# Tuning an antibody Fv against a DUF7675 domain-containing protein

The starting design was a 228-residue antibody Fv that met its target, a DUF7675 domain-containing protein, with loops from both chains. All structures here were computer models, and the binding outcomes were predicted from them rather than measured.

Target: MLSDFYKKNKNDKVWWIDDLDSIGKYMFSFDKIKIFNLFADYPHNLTPEQKEIFDKENPYWKDFFKERTK

Starting design: VH: EVQLQQSGAELARPGASVKLSCKASGYTFTSHLMQWVKQRPGQGLEWIGAIHPETGRTRYIQNFKGKATLTADKSSSTAYMQLSSLASEDSAVYYCARKGPPKNGGGLGYWGQGTSVTVSS VL: DIVMTQSPASLSMAIGEKVTIRCITSTDVGYRVNWYQQKPGEPPKLLISEFNVLQPGVPSRFSSSGYGTDFVFTIENMLSEDVADYYCLQTYELPLTFGGGTKLEIK

Numbering runs sequentially along each chain. The heavy chain covered the target's N-terminal stretch around Tyr6 and the loop from Asp18 to Asp21. The light chain lay against the target's aromatic residues Tyr26, Phe39, Tyr60, Trp61 and Phe64. Each mutant was built on and compared with the best design so far, called the reference.

## Heavy-chain p.Ser31His + p.Leu33Arg

Ser31 hydrogen-bonded to the backbone of target Ser3 and Phe5, while Leu33 rested on Asp18, Asp19 and Leu20. Predicted binding was far weaker. No reliable pose emerged, so contacts could not explain the loss.

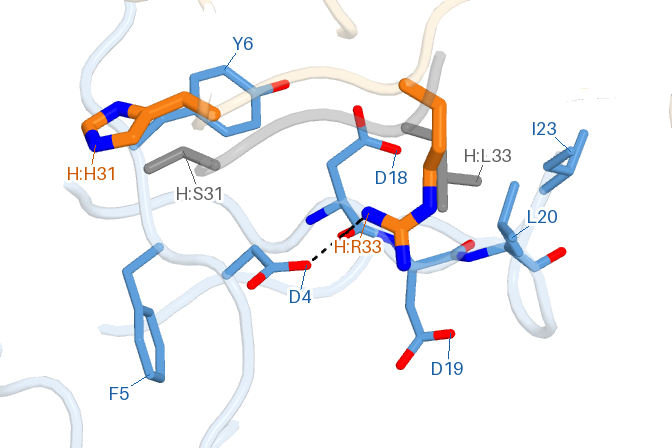
Heavy-chain p.Ser31His + p.Leu33Arg, with old side chains gray, new ones orange and target residues, including Phe5 and Leu20, blue. The close-ups each come from a single predicted structure, whose polar contacts are dashed; the description keeps to bonds found in a majority of the models.

## Heavy-chain p.Leu33Ile + p.Lys103Trp

Leu33 lay along target Asp18 to Leu20, and Lys103 only grazed Lys8, Tyr60 and Trp61. This mutant was superior by the score and became the reference. Ile33 kept just Leu20, but Trp103 settled against target Tyr6, Lys7, Lys8 and Trp16. Its broad indole probably suited those aromatic rings and lysine hydrocarbon stems.

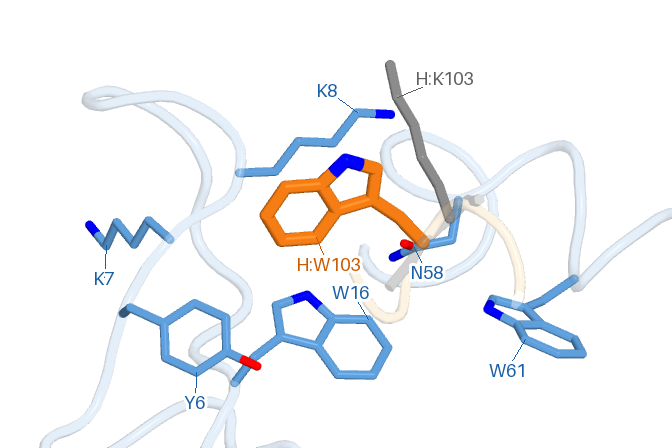
Heavy-chain p.Lys103Trp beside target Tyr6, Lys7, Lys8 and Trp16.

## Heavy-chain p.Trp103Arg + light-chain p.Leu96Ser

Trp103 occupied the target's Tyr6/Trp16 patch, and Leu96 touched target Ile23. The pair was predicted to impair binding severely. Arg103 retained only target Lys8, and Ser96 had no stable contact. Lost packing and repulsion between arginine and lysine were both plausible causes.

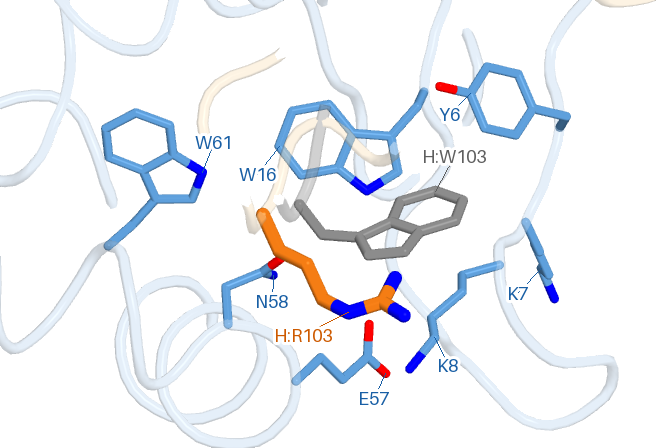
Heavy-chain p.Trp103Arg near target Tyr6, Lys8 and Trp16.

## Heavy-chain p.His32Tyr + p.Trp103Ser

Both original residues touched target Tyr6, with Trp103 spanning the surrounding patch. By the score, the mutant was far inferior. Tyr32 preserved the Tyr6 contact, whereas Ser103 reached only Lys8, suggesting that serine was too small.

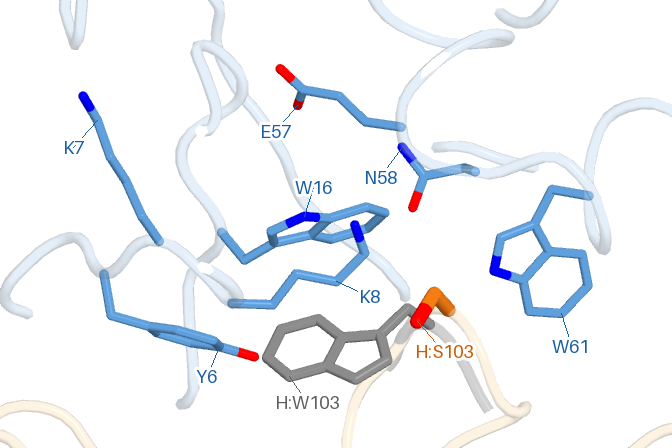
Heavy-chain p.Trp103Ser with target Tyr6, Lys8 and Trp16.

## Heavy-chain p.Ile33Leu + light-chain p.Tyr31Leu

Ile33 leaned on target Leu20, and Tyr31 brushed Arg68. Predicted binding was essentially unchanged, so the reference stayed. Leu33 regained its earlier contacts and added target Ile23, while light-chain Leu31 found no steady partner. Heavy-chain position 33 apparently accepted either branched hydrophobic residue.

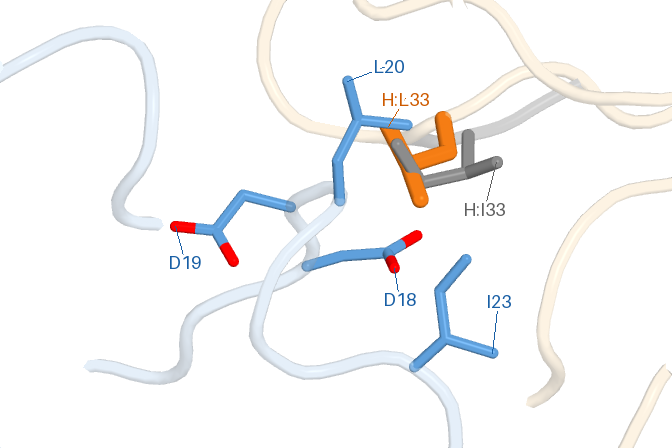
Heavy-chain p.Ile33Leu beside target Asp18, Leu20 and Ile23.

## Heavy-chain p.Gly106Phe + light-chain p.Tyr31Trp

The Gly106 backbone hydrogen-bonded to target Tyr26, and Tyr31 skimmed Arg68. The mutant was comparable by the score and was not kept. Phe106 traded the hydrogen bond for packing against Tyr26, perhaps an even exchange, while Trp31 made no lasting contact.

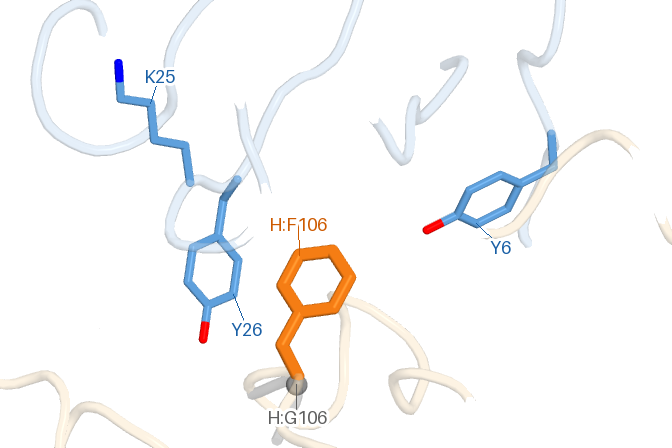
Heavy-chain p.Gly106Phe near target Tyr6, Lys25 and Tyr26.

## Heavy-chain p.Trp103Phe + light-chain p.Leu94Ile

Trp103 covered the Tyr6/Trp16 patch, and Leu94 met target Ile23. Predicted binding became much weaker. Ile94 held its contact, but Phe103 left the patch and scarcely reached target Tyr60 and Trp61. An aromatic ring alone seemed insufficient.

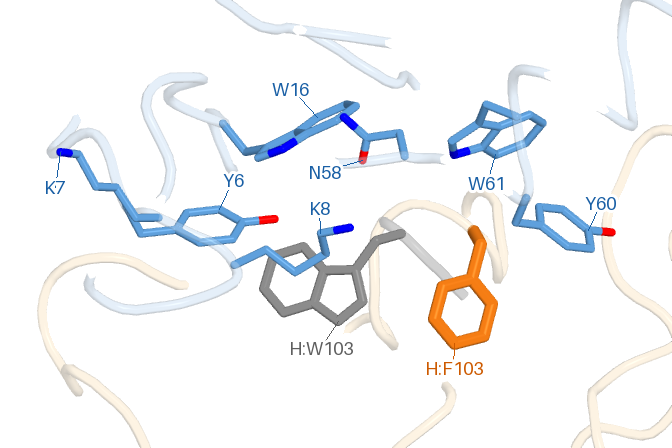
Heavy-chain p.Trp103Phe among target Tyr6, Trp16, Tyr60 and Trp61.

## Heavy-chain p.Trp103Lys + light-chain p.Arg32Leu

Trp103 sat on its patch, while Arg32 touched target Gly24 and Tyr26 and hydrogen-bonded to the Gly24 backbone. The result was inferior by the score. Lys103 merely brushed target Tyr60 and Trp61, and Leu32 hardly reached Gly24, so either mutation could have contributed.

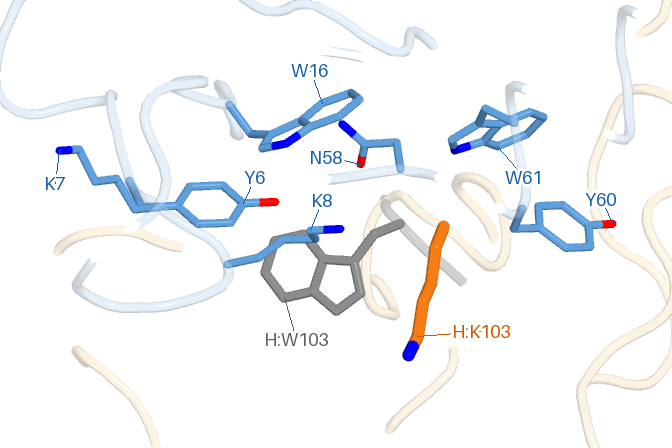
Heavy-chain p.Trp103Lys with target Trp16, Tyr60 and Trp61.

## Light-chain p.Phe51Trp

Phe51 nestled among target Tyr26, Phe39, Trp61 and Phe64, with a backbone hydrogen bond to Tyr60. The mutation was predicted to improve binding and joined the reference. Trp51 instead lay against target Arg68, as did light-chain Tyr31, and heavy-chain Ile33 gained contacts with Asp18 and Ile23. The larger ring may have helped by reseating the interface.

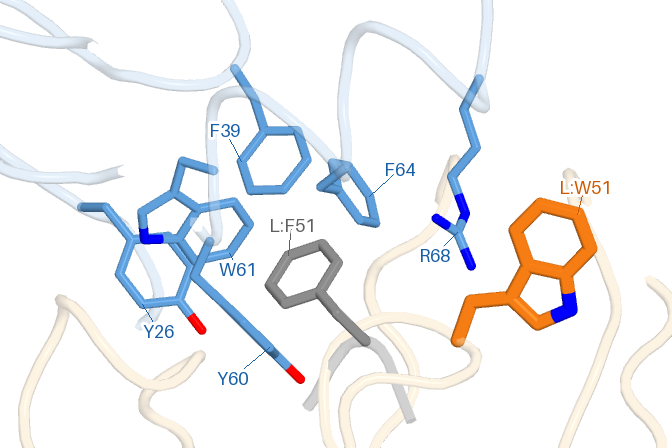
Light-chain p.Phe51Trp among target Tyr26, Trp61, Phe64 and Arg68.

## Heavy-chain p.Trp103Pro

Trp103 still contacted target Tyr6, Lys7, Lys8 and Trp16. With proline there, predicted binding was weaker. Pro103 engaged target Tyr60 and Trp61, which apparently did not compensate. This single mutation isolated the value of the tryptophan.

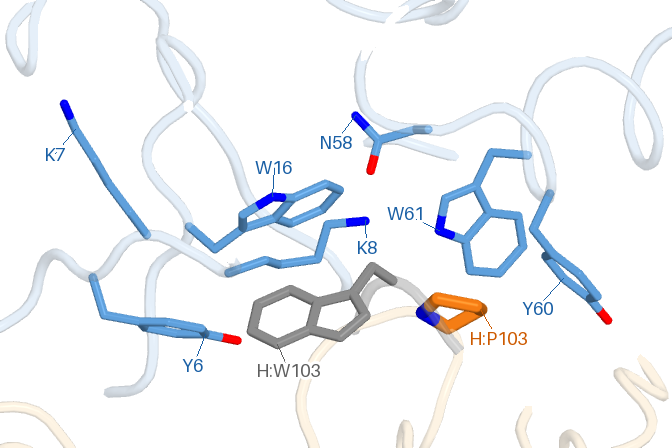
Heavy-chain p.Trp103Pro near target Tyr6, Trp16, Tyr60 and Trp61.

## Heavy-chain p.Ser31Leu + p.Gly107Ala

Ser31 now only skimmed target Ser3, Asp4, Tyr6 and Asp18, and Gly107 grazed Tyr26. Predicted binding was stronger, and both mutations entered the reference. Leu31 pressed against target Asp4 and Tyr6, heavy-chain His32 gained a hydrogen bond to Asp18, and Ala107 remained peripheral. Leucine's added packing was a plausible cause, although alanine might also have steadied its loop.

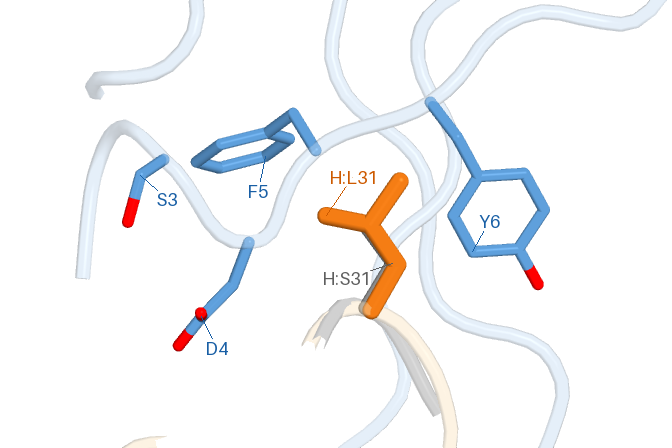
Heavy-chain p.Ser31Leu beside target Ser3 through Tyr6.

## Heavy-chain p.Trp103Arg + light-chain p.Glu50Ala

Trp103 rested on the Tyr6/Trp16 patch, and Glu50 touched and hydrogen-bonded to target Tyr26. The score placed this mutant as far inferior. Arg103 shifted to target Tyr60, and Ala50 lost Tyr26. Giving up both anchors probably explained the drop.

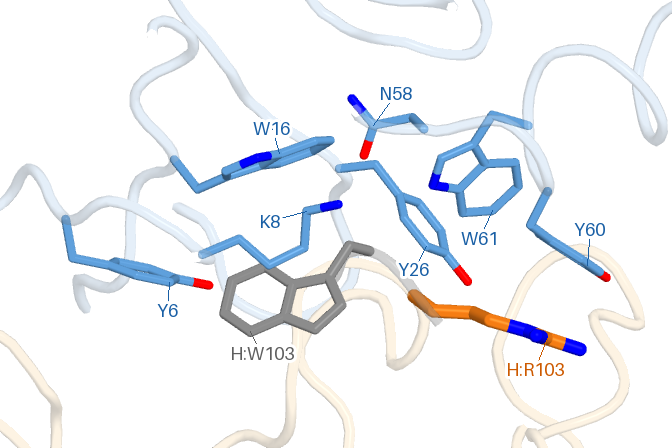
Heavy-chain p.Trp103Arg with target Tyr6, Trp16 and Tyr60.

## Heavy-chain p.Trp103Pro + light-chain p.Val53Ile

Trp103 held the same patch, and Val53 contacted target Tyr60. Together the mutations were predicted to impair binding. Pro103 met target Trp16, Asn58 and Trp61, with a backbone hydrogen bond to the last, while Ile53 added Trp61 and Phe64. These gains seemingly could not replace the indole.

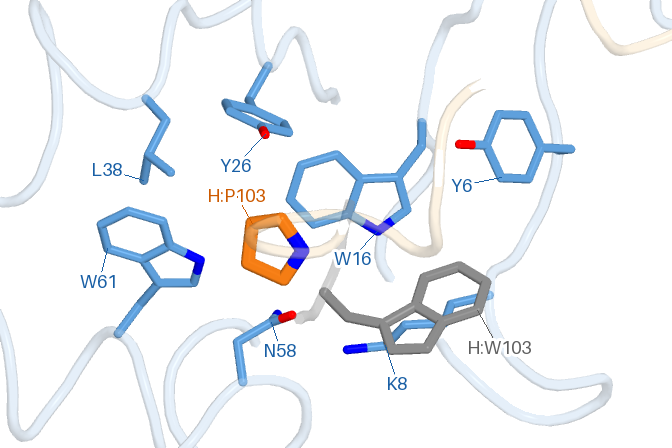
Heavy-chain p.Trp103Pro beside target Trp16, Asn58 and Trp61.

## Heavy-chain p.Arg57Trp + light-chain p.Leu96Phe

Arg57 formed a salt bridge with target Asp19 and lay on Leu20, while Leu96 just reached Ile23. Predicted binding was far weaker. Phe96 made fuller contact with Ile23, but Trp57 lost the bridge and only grazed Leu20. This acidic loop probably preferred a positively charged partner, though neither mutation was tested alone.

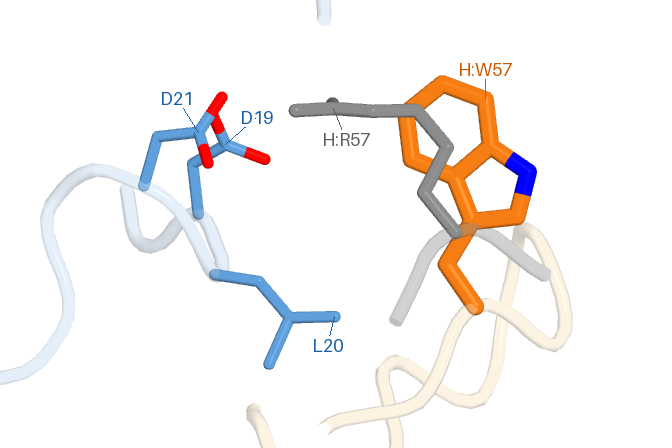
Heavy-chain p.Arg57Trp near target Asp19, Leu20 and Asp21.

## Heavy-chain p.Gly106Phe

In this reference, Gly106 made only glancing contact with target Tyr26. Phenylalanine was inferior by the score. Its backbone hydrogen-bonded to Tyr26, but light-chain Tyr31 lost target Phe64 and Arg68, and light-chain Arg32 lost Phe39. Bulk that was tolerated earlier may have disturbed the light chain's newer seating.

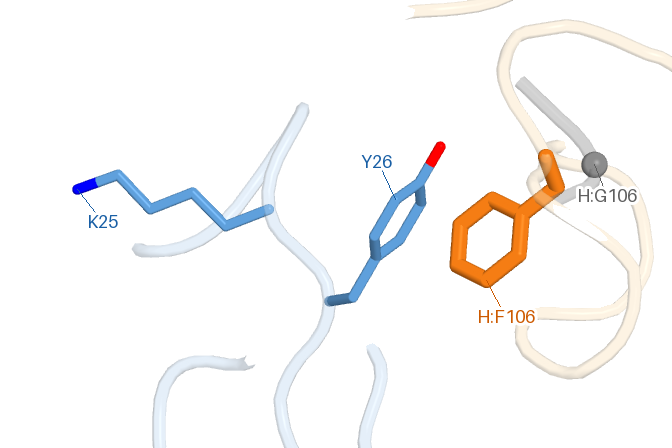
Heavy-chain p.Gly106Phe beside target Lys25 and Tyr26.

## Heavy-chain p.Ile51Arg + p.Gly106Pro

Ile51 and Gly106 lightly touched target Leu20 and Tyr26, respectively. The combination was predicted to impair binding greatly. Arg51 had no stable target contact, and although Pro106 met Tyr26, light-chain Tyr31 and Glu50 lost packing. Proline may have distorted its loop, or arginine may have fitted poorly in a hydrophobic residue's place.

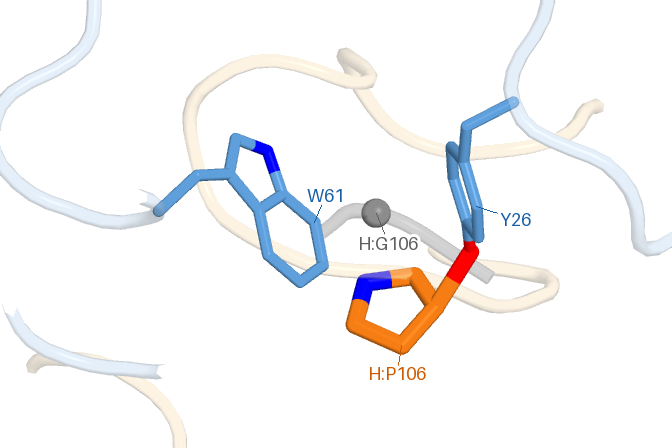
Heavy-chain p.Gly106Pro with target Tyr26 and Trp61.

## Heavy-chain p.Trp103Tyr + light-chain p.Ser49Gly

Trp103 spanned the Tyr6/Trp16 patch, and framework Ser49 brushed target Tyr60. The mutant showed weaker predicted binding. Tyr103 touched target Lys8 and Tyr60, while Gly49 had no steady partner. The smaller ring probably could not cover the patch as tryptophan did.

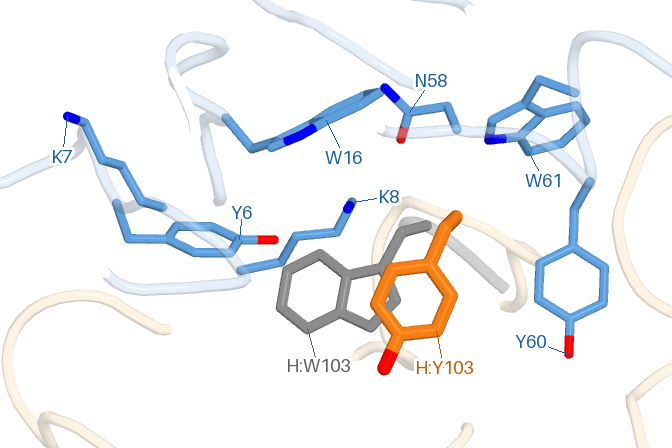
Heavy-chain p.Trp103Tyr near target Tyr6, Lys8, Trp16 and Tyr60.

## The final design

The best design carried heavy-chain p.Ser31Leu + p.Leu33Ile + p.Lys103Trp + p.Gly107Ala and light-chain p.Phe51Trp. It was far superior to the start by the score, and its interface was modelled with confidence.

Final design: VH: EVQLQQSGAELARPGASVKLSCKASGYTFTLHIMQWVKQRPGQGLEWIGAIHPETGRTRYIQNFKGKATLTADKSSSTAYMQLSSLASEDSAVYYCARKGPPWNGGALGYWGQGTSVTVSS VL: DIVMTQSPASLSMAIGEKVTIRCITSTDVGYRVNWYQQKPGEPPKLLISEWNVLQPGVPSRFSSSGYGTDFVFTIENMLSEDVADYYCLQTYELPLTFGGGTKLEIK

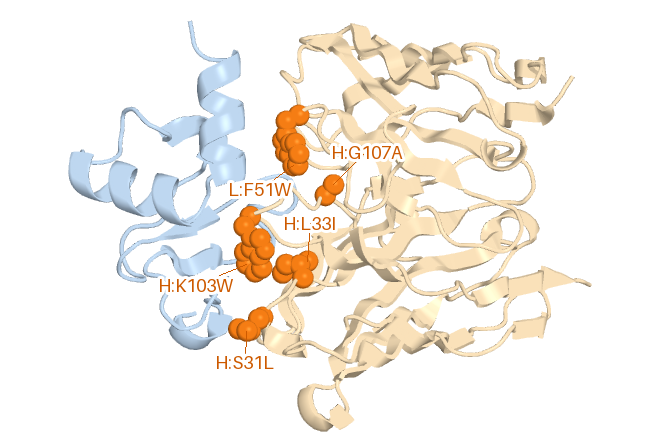
The final complex, with the target pale blue, the binder pale orange and side chains that differ from the start as orange spheres.

## What this target wants from a binder

The predictions most clearly favored tryptophan at heavy-chain 103, against target Tyr6, Lys7, Lys8 and Trp16. Every mutant that replaced it fared worse, although most carried a second mutation. They also favored tryptophan at light-chain 51, which finished against target Tyr60, Phe64 and Arg68.

The evidence from paired mutations was less direct. It supported leucine at heavy-chain 31 beside target Tyr6, together with alanine at heavy-chain 107, and isoleucine or leucine at heavy-chain 33 against target Leu20. It also favored keeping the polar anchors: heavy-chain Arg57 for the acidic loop, light-chain Glu50 for target Tyr26, and light-chain Arg32 for the target's Gly24 backbone.

The predictions argued against removing those anchors, against phenylalanine at heavy-chain 106 in the final interface and, less certainly, against proline there or arginine at heavy-chain 33 or 51.